Residue replacements in a nanobody designed against a DUF6984 domain-containing protein

The target was a DUF6984 domain-containing protein from Bacteroidota.

Target sequence: MAERREVREEELVLVKHLIQLGGENPSDFELPMMVDDYENAVMGSINFTEPEKSPYKGDIVQVVYRDVDRVPVVITLTKNENNEILDMDFWKKDFSKLQQYPKPEDVQIFNNNGLV

Starting nanobody sequence, numbered sequentially: QVQLVESGGGLVQAGDSLRLSCAASGRTSGVLGYGWFRQAPGKERERVASISYLFGSIDYADSVKGRFTISRDNAKRTLYLQMNTLKPEDTAVYYCAAVERNDKWYWGQGTQVTVSS

The two are predicted to dock like this:
């Protein structure tokens, strides 16, 4: 079980941007300063609120950007039933290692119908 | 929760073909993609081929495009890698992988492929 670490500034900036893109107010969420980056993670996913505290409720937003190798990465921000930010889940199209973390201006709303 | 077992590796000559298999067992309903990776001595593990259900896509490393084909038999819960026109530089331990949400990876034990010149 990986230990939690301090959240990085680029992660905080991104999650606040994603909350706003999802139509919610970042000030309505208390963002934890300690995150779990899943020790063996490859694509950049992190957990803000421990899953056992409250169950997954739904996605706030999905966005997409292209990594520096031009491979698309979908990012899903989720919340639990207590309306706390749960995960920021990264999914790189070809499962290769995430090479560059996105800036807020790099992402746009992901409109995949899920059946491509 | 997902267990992966590779088979089909071995010693072959350059130009030969080989098919790797990866049997998946356990709870696979949460798996969002599968892939084949390889690691040659002294090198980092690299992605060879992948199936992503989120994107509905198959991707290959440039070094294997046109020679290798990834596929999956859902009824058998088995992932395949058909490797044609093998080269000595394809020599590596090949790993099957499954990926769930939040960067949760499951790996097989690996199967050795050795291609002699």
């Amino acid at each position: 079980m990986a230990e939690r670490r301090e959240v990085r500034e680029e992660e905080l900036v991104l999650v606040k941007h994603l909350i706003q893109l999802g139509g919610e107010n970042p000030s309505d969420f208390e963002l934890p300063m300690m995150v779990d980056d899943y020790e063996n993670a490859v694509m950049g996913s992190i957990n803000f609120t421990e899953p056992e505290k409250s169950p997954y409720k739904g996605d706030i937003v999905q966005v997409v950007y292209r990594d520096v190798d031009r491979v698309p990465v979908v990012i899903t921000l989720t919340k639990n039933e207590n309306n706390e930010i749960l995960d920021m889940d990264f999914w790189k199209k070809d499962f290769s290692k995430l090479q560059q973390y996105p800036k807020p201006e790099d992402v746009q709303i992901f409109n995949n119908n899920g059946l491509v | 929760q997902v267990q992966l077992v590779e088979s089909g590796g071995g010693l072959v000559q350059a130009g030969d073909s080989l098919r790797l298999s990866c049997a998946a067992s356990g709870r696979t309903s949460g798996v969002l993609g599968y892939g084949w990776f390889r690691q040659a001595p002294g090198k980092e593990r690299e992605r060879v081929a992948s199936i992503s259900y989120l994107f509905g896509s198959i991707d290959y490393a440039d070094s294997v495009k046109g020679r290798f084909t990834i596929s999956r038999d859902n009824a058998k819960r088995t992932l395949y890698l058909q490797m044609n026109t093998l080269k000595p530089e394809d020599t590596a331990v090949y790993y099957c992988a499954a990926v769930e949400r939040n960067d949760k990876w499951y790996w097989g034990q690996g199967t050795q492929v050795t291609v002699s010149s």

All structures and binding effects described here were estimated by computation and would require experiments to confirm.

In round 1, the nanobody replacements Arg101→Ala/Asp103→Trp, both in CDR3, were predicted to impair binding. Asp103 had hydrogen-bonded to the backbone of the target loop from Val42 to Ser45, whereas Arg101 had made only marginal contacts. The variant could not be placed reliably on the target. An indole probably could not reproduce the hydrogen bonds of a small carboxylate, although the two replacements were not tested separately. The starting design remained the incumbent, meaning the best design so far.

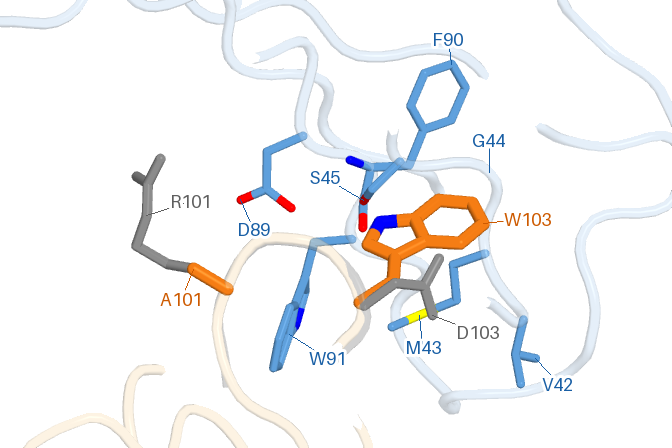
Arg101→Ala/Asp103→Trp overlaid on the earlier pose, with old side chains in gray, new ones in orange and target residues, including Val42 to Ser45, in blue. The close-ups each come from a single predicted structure, whose polar contacts are dashed; the text counts only contacts that most of the models share.

Round 2 introduced Gly56→His in CDR2 and was predicted to improve binding. Neither glycine nor histidine held a steady contact with the target, so the contacts did not explain the gain. His56 was carried forward.

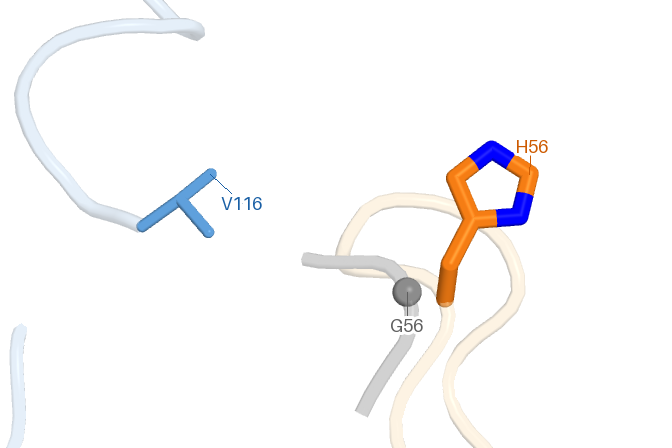
Gly56→His, shown with target Val116.

In round 3, Phe55→Arg/Asn102→Arg was predicted to destabilize the complex severely. Phe55 in CDR2 had rested against target Val74, Trp91 and Lys93, while Asn102 in CDR3 had hydrogen-bonded to target Asp87 and Asp89. No dependable binding mode emerged. Although arginine might seem a natural partner for those aspartates, long, charged side chains may have disrupted the hydrogen bonds, the aromatic packing or both. The pair was discarded.

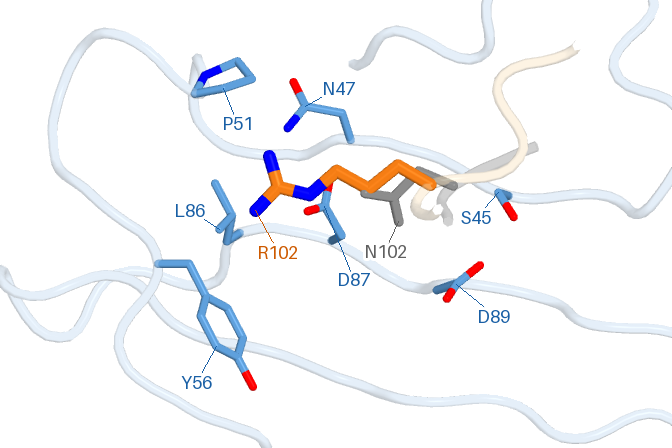
Asn102→Arg overlaid on the earlier pose, with target Ser45, Asp87 and Asp89.

The CDR2 pair Leu54→Ser/Ser57→Gly, in round 4, was predicted to impair binding greatly. Leu54 had lain against target Trp91, and Ser57 had only grazed target Lys93. The variant's position on the target was uncertain, but less nonpolar cover for the tryptophan and a more flexible loop were both plausible costs. The incumbent was retained.

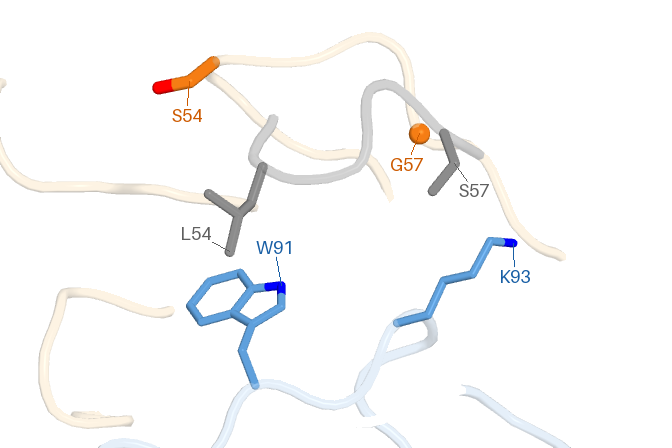
Leu54→Ser/Ser57→Gly overlaid on the earlier pose, with target Trp91 and Lys93.

Round 5 combined Leu54→Ile/Trp105→Phe and was predicted to stabilize the complex substantially. Ile54 kept the contact with target Trp91 and also reached Val74. In CDR3, the smaller Phe105 retained target Met43 and Phe95 but gave up Val42. Elsewhere, nanobody Asp103 gained a hydrogen bond to target Ser45, and nanobody Ser50 lost one to the backbone of target Asp94. Both replacements changed shape while preserving hydrophobic character, which suggested a better fit, but neither could be credited alone. This variant became the incumbent.

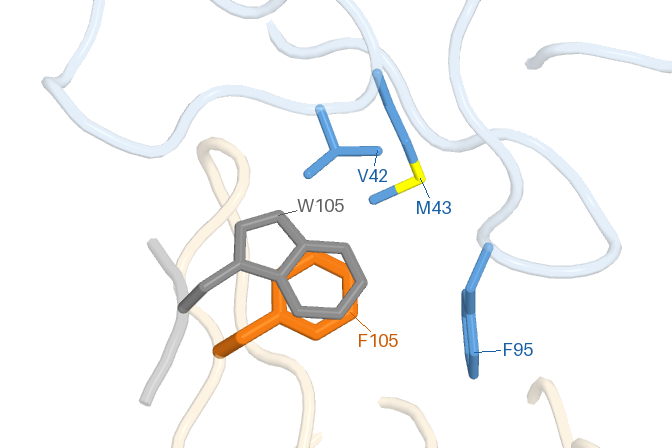
Trp105→Phe, shown with target Val42, Met43 and Phe95.

In round 6, Tyr34→Leu/Asp103→Val was predicted to impair binding. Leu34 in CDR1 lost the tyrosine's faint contact with target Phe95. Val103 settled against target Met43, Trp91 and Phe95 without the aspartate's hydrogen bonds to the Val42–Ser45 loop. Nanobody Arg47 also lost its salt bridge to target Asp94, and nanobody Ser52 its hydrogen bond to target Trp91. New contacts, including a salt bridge from nanobody Arg101 to target Asp87, apparently did not compensate, and the pair was dropped.

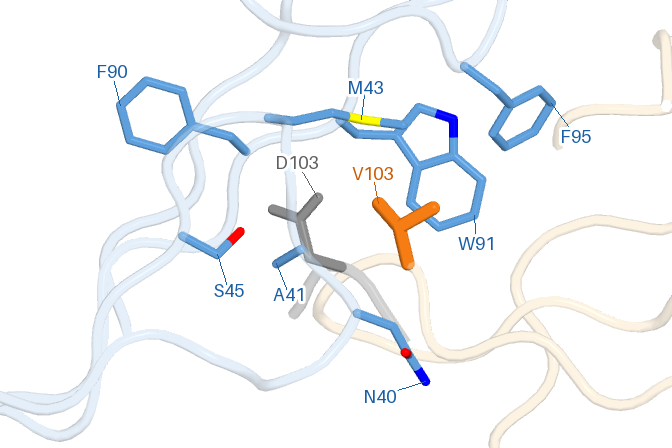
Asp103→Val, shown with target Met43, Ser45, Trp91 and Phe95.

Round 7 tested Tyr34→Arg/Ile54→Tyr, which was predicted to destabilize the complex. Position 34 stayed at the fringe of the interface, near target Phe95. Tyr54 preserved the contacts with target Val74 and Trp91, added Leu115 and hydrogen-bonded to Gln62. These richer contacts offered no explanation for the result, and the incumbent stood.

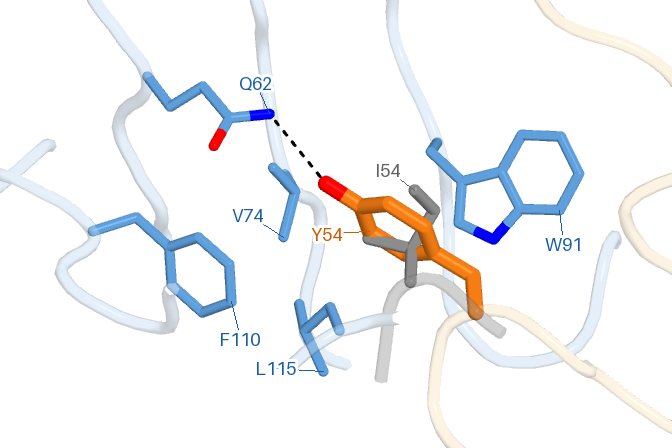
Ile54→Tyr, shown with target Gln62, Val74, Trp91 and Leu115.

Phe55→Tyr/Glu100→Asp, in round 8, was predicted to impair binding severely. Phe55 had occupied a largely nonpolar target patch comprising Pro72, Val73, Val74, Trp91, Lys93 and Leu115, while Glu100 in CDR3 had merely brushed target Trp91. The variant had no well-defined bound arrangement and was set aside. The patch may have accommodated an added hydroxyl poorly, though an effect of the shorter Asp100 could not be excluded.

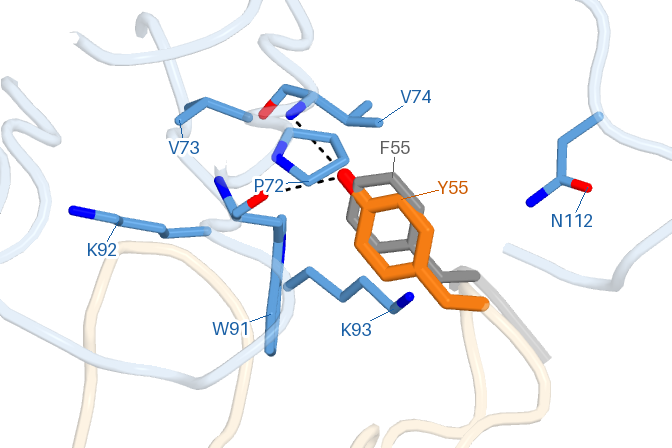
Phe55→Tyr, shown with target Pro72, Val74, Trp91 and Asn112.

In round 9, Ser50→Leu/Phe55→Ser was predicted to destabilize the complex markedly. Ser50 in CDR2 had sat against target Phe95, where leucine may have been too bulky, and a serine at position 55 would offer little of the ring's packing surface. Neither explanation could be checked, because the variant was not positioned with confidence. The incumbent was unchanged.

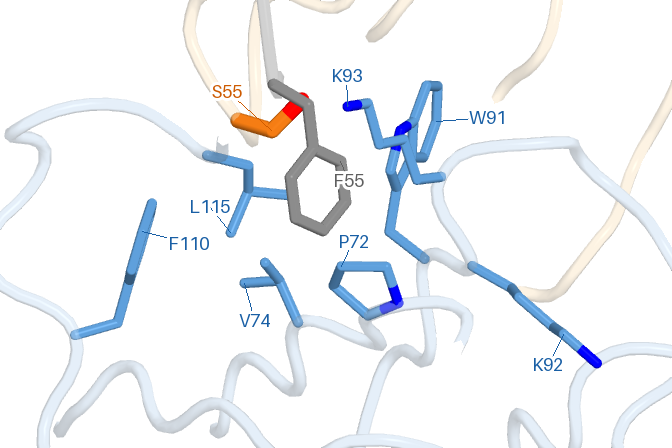
Phe55→Ser, shown with target Pro72, Val74, Trp91 and Lys93.

Round 10 paired Phe55→Tyr/Asp59→Glu and was predicted to impair binding greatly. Asp59 in CDR2 had formed a salt bridge with target Lys93 and touched Asp94; glutamate kept the charge but lengthened the side chain. No reliable complex was obtained, and the pair was rejected. Two large setbacks involving Tyr55 cast suspicion on its hydroxyl, although that replacement was never made alone.

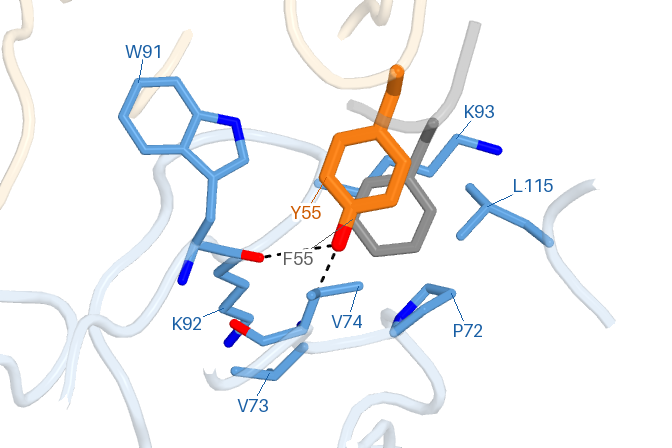
Phe55→Tyr, shown with target Val73, Trp91, Lys93 and Leu115.

The single CDR3 replacement Val99→Ile, in round 11, was predicted to destabilize the complex. Both side chains lay against target Trp91 and Phe95, so the extra carbon brought no new partner, and the contacts did not account for the decline. The incumbent kept its valine.

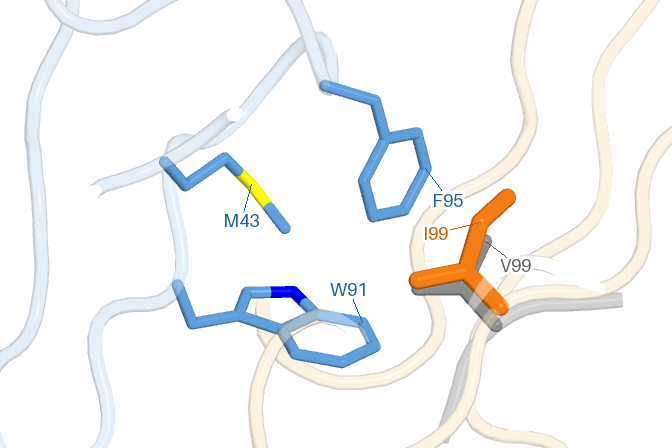
Val99→Ile, shown with target Met43, Trp91 and Phe95.

In round 12, Ser52→Asn/Val99→Ile was predicted to improve binding. Asn52 in CDR2 preserved the serine's hydrogen bond to target Trp91, added one to the Lys93 backbone, and fitted against Trp91, Lys93 and Phe95. Ile99 again had the same partners as valine. Because Val99→Ile alone had been unfavorable, the gain could be attributed to Asn52, whose longer amide side chain presumably reached groups that serine could not. Both replacements entered the incumbent.

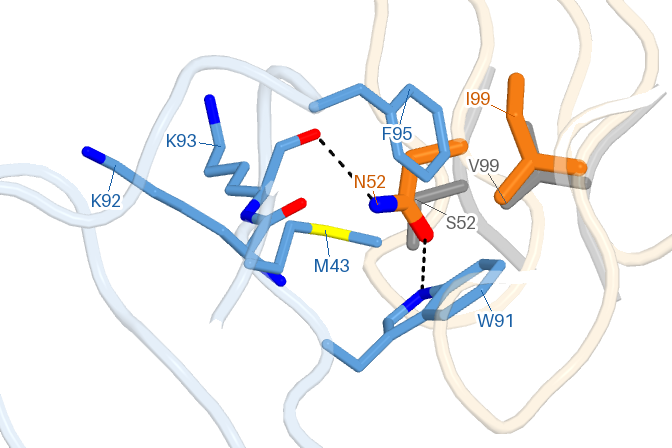
Ser52→Asn/Val99→Ile, shown with target Trp91, Lys93 and Phe95.

Round 13 introduced Asp103→Ile/Phe105→Tyr, which was predicted to destabilize the complex severely. Like valine before it, Ile103 exchanged the hydrogen bonds to the target's Val42–Ser45 loop for nonpolar contact with Met43, Trp91 and Phe95. Tyr105 lost target Val42 and Met43 and scarcely reached Phe95. Despite some new contacts elsewhere, target Trp91 also lost its hydrogen bond with nanobody Asn52 and its packing with nanobody Phe55, suggesting that the disturbance had spread to CDR2. Neither replacement was kept.

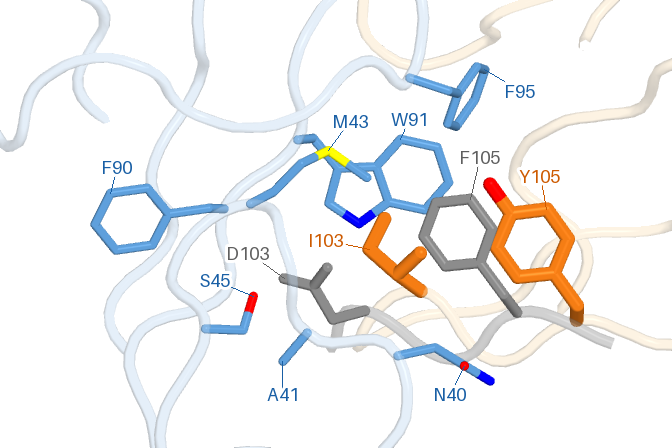
Asp103→Ile/Phe105→Tyr, shown with target Met43, Ser45, Trp91 and Phe95.

In round 14, Gly33→Ser in CDR1 was predicted to impair binding markedly. Glycine had hardly met target Trp91 and Phe95, whereas serine packed against both. Other contacts appeared too, but nanobody Arg47 lost its salt bridge and hydrogen bond to target Asp94, and nanobody Ser50 parted from target Phe95. Even a small side chain here seemed enough to shift the surrounding interface, and glycine was retained.

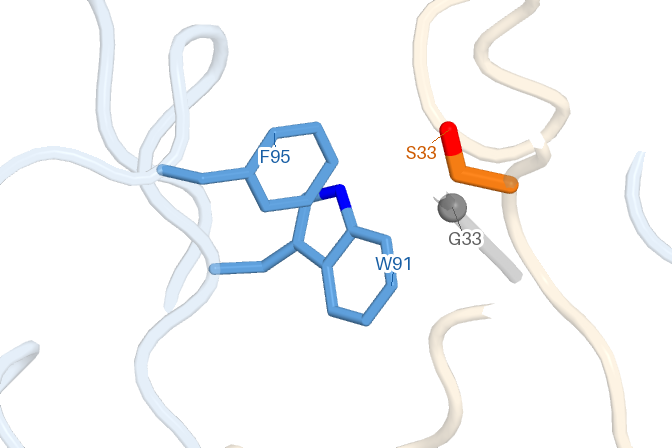
Gly33→Ser, shown with target Trp91 and Phe95.

Ser50→Asn/Ile54→Arg, in round 15, was predicted to destabilize the complex greatly. Asn50 kept target Phe95, reached Asp94 and hydrogen-bonded to the Lys93 backbone. Arg54 still lay against target Trp91, and nanobody Arg101 gained a salt bridge with target Asp87. These gains left the outcome unexplained, although crowding at position 50 or a charge beside nonpolar surface at position 54 may have been costly. The incumbent stood.

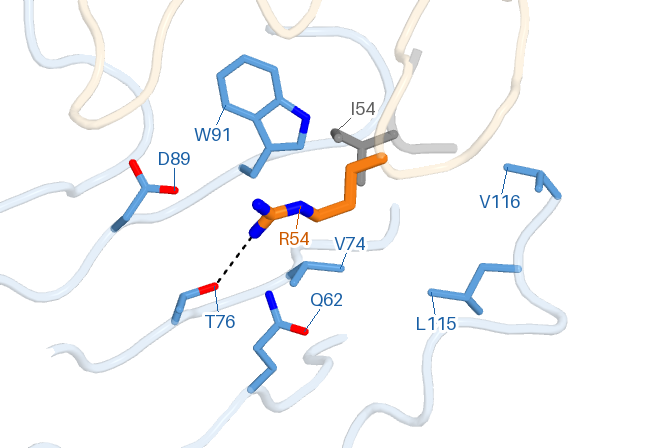
Ile54→Arg, shown with target Val74, Asp89, Trp91 and Leu115.

Round 16 tested Ser50→Arg/Ile54→Thr and was predicted to impair binding severely. Ser50 had contacted target Phe95 and Ile54 target Trp91, but the variant yielded no trustworthy placement and was discarded. Arginine may have been too large for the serine's space, while threonine kept the branching of isoleucine with less nonpolar surface.

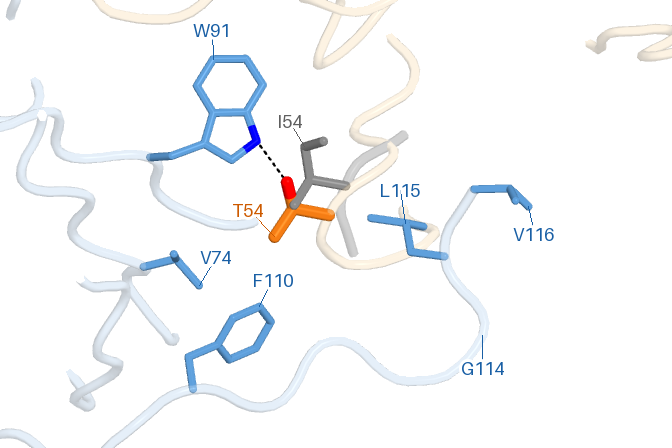
Ile54→Thr, shown with target Val74, Trp91 and Leu115.

In round 17, Asn52→Phe was predicted to destabilize the complex substantially. Asn52 had hydrogen-bonded to target Trp91 and the Lys93 backbone, which a phenyl ring cannot do. The variant's binding mode was unresolved, but lost polar interactions and excess bulk were likely causes. Asparagine was kept.

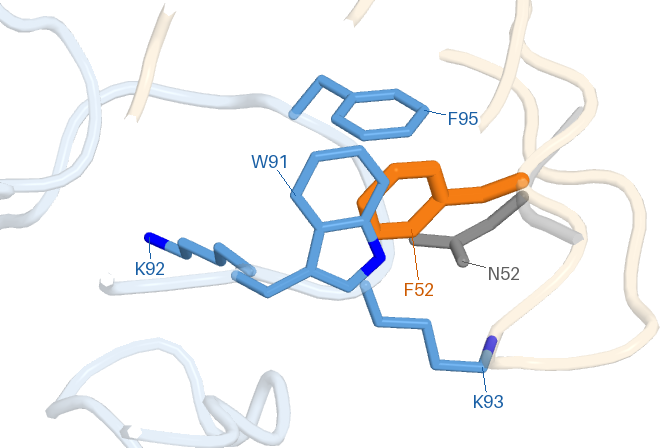
Asn52→Phe overlaid on the earlier pose, with target Trp91, Lys93 and Phe95.

The best design overall was the incumbent established in round 12, which carried Ser52→Asn/Leu54→Ile/Gly56→His/Val99→Ile/Trp105→Phe. Together these replacements were predicted to improve binding greatly over the starting nanobody, and the interface was modelled with confidence.

Final nanobody sequence: QVQLVESGGGLVQAGDSLRLSCAASGRTSGVLGYGWFRQAPGKERERVASINYIFHSIDYADSVKGRFTISRDNAKRTLYLQMNTLKPEDTAVYYCAAIERNDKFYWGQGTQVTVSS

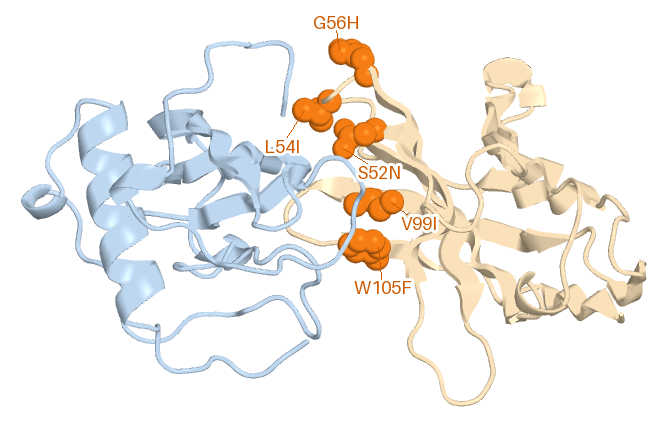
The whole final complex, with the target in pale blue, the nanobody in pale orange and side chains that differ from the start as orange spheres.

Overall, the predictions favored a binder that enclosed target Trp91 and Phe95 in closely fitting, mostly nonpolar side chains. On the nanobody, aliphatic Leu32 and Ile54 covered the tryptophan, Phe55 extended across to target Pro72 and Val74, and position 99 met both aromatic rings, with no evidence that isoleucine surpassed valine. Phe105 supplied further hydrophobic contact with target Val42 and Met43. His56 was favored without an evident partner.

Around this core, the predictions favored polar anchors: nanobody Asp103 for the backbone of the target's Val42–Ser45 loop, Asn52 for target Trp91 and Lys93, and Asn102 for target Asp87 and Asp89. Framework Arg47 and CDR2 Asp59 complemented the charges of target Asp94 and Lys93, respectively.

Single replacements argued against serine in place of nanobody Gly33 and against a bulky nonpolar ring at position 52. Paired replacements argued, less conclusively, against hydrophobic residues at 103, larger residues at 50 and more polar residues at 54 or 55. Additional contacts alone were a poor guide, as the predictions favored modest changes that left the nonpolar core and its polar anchors in place.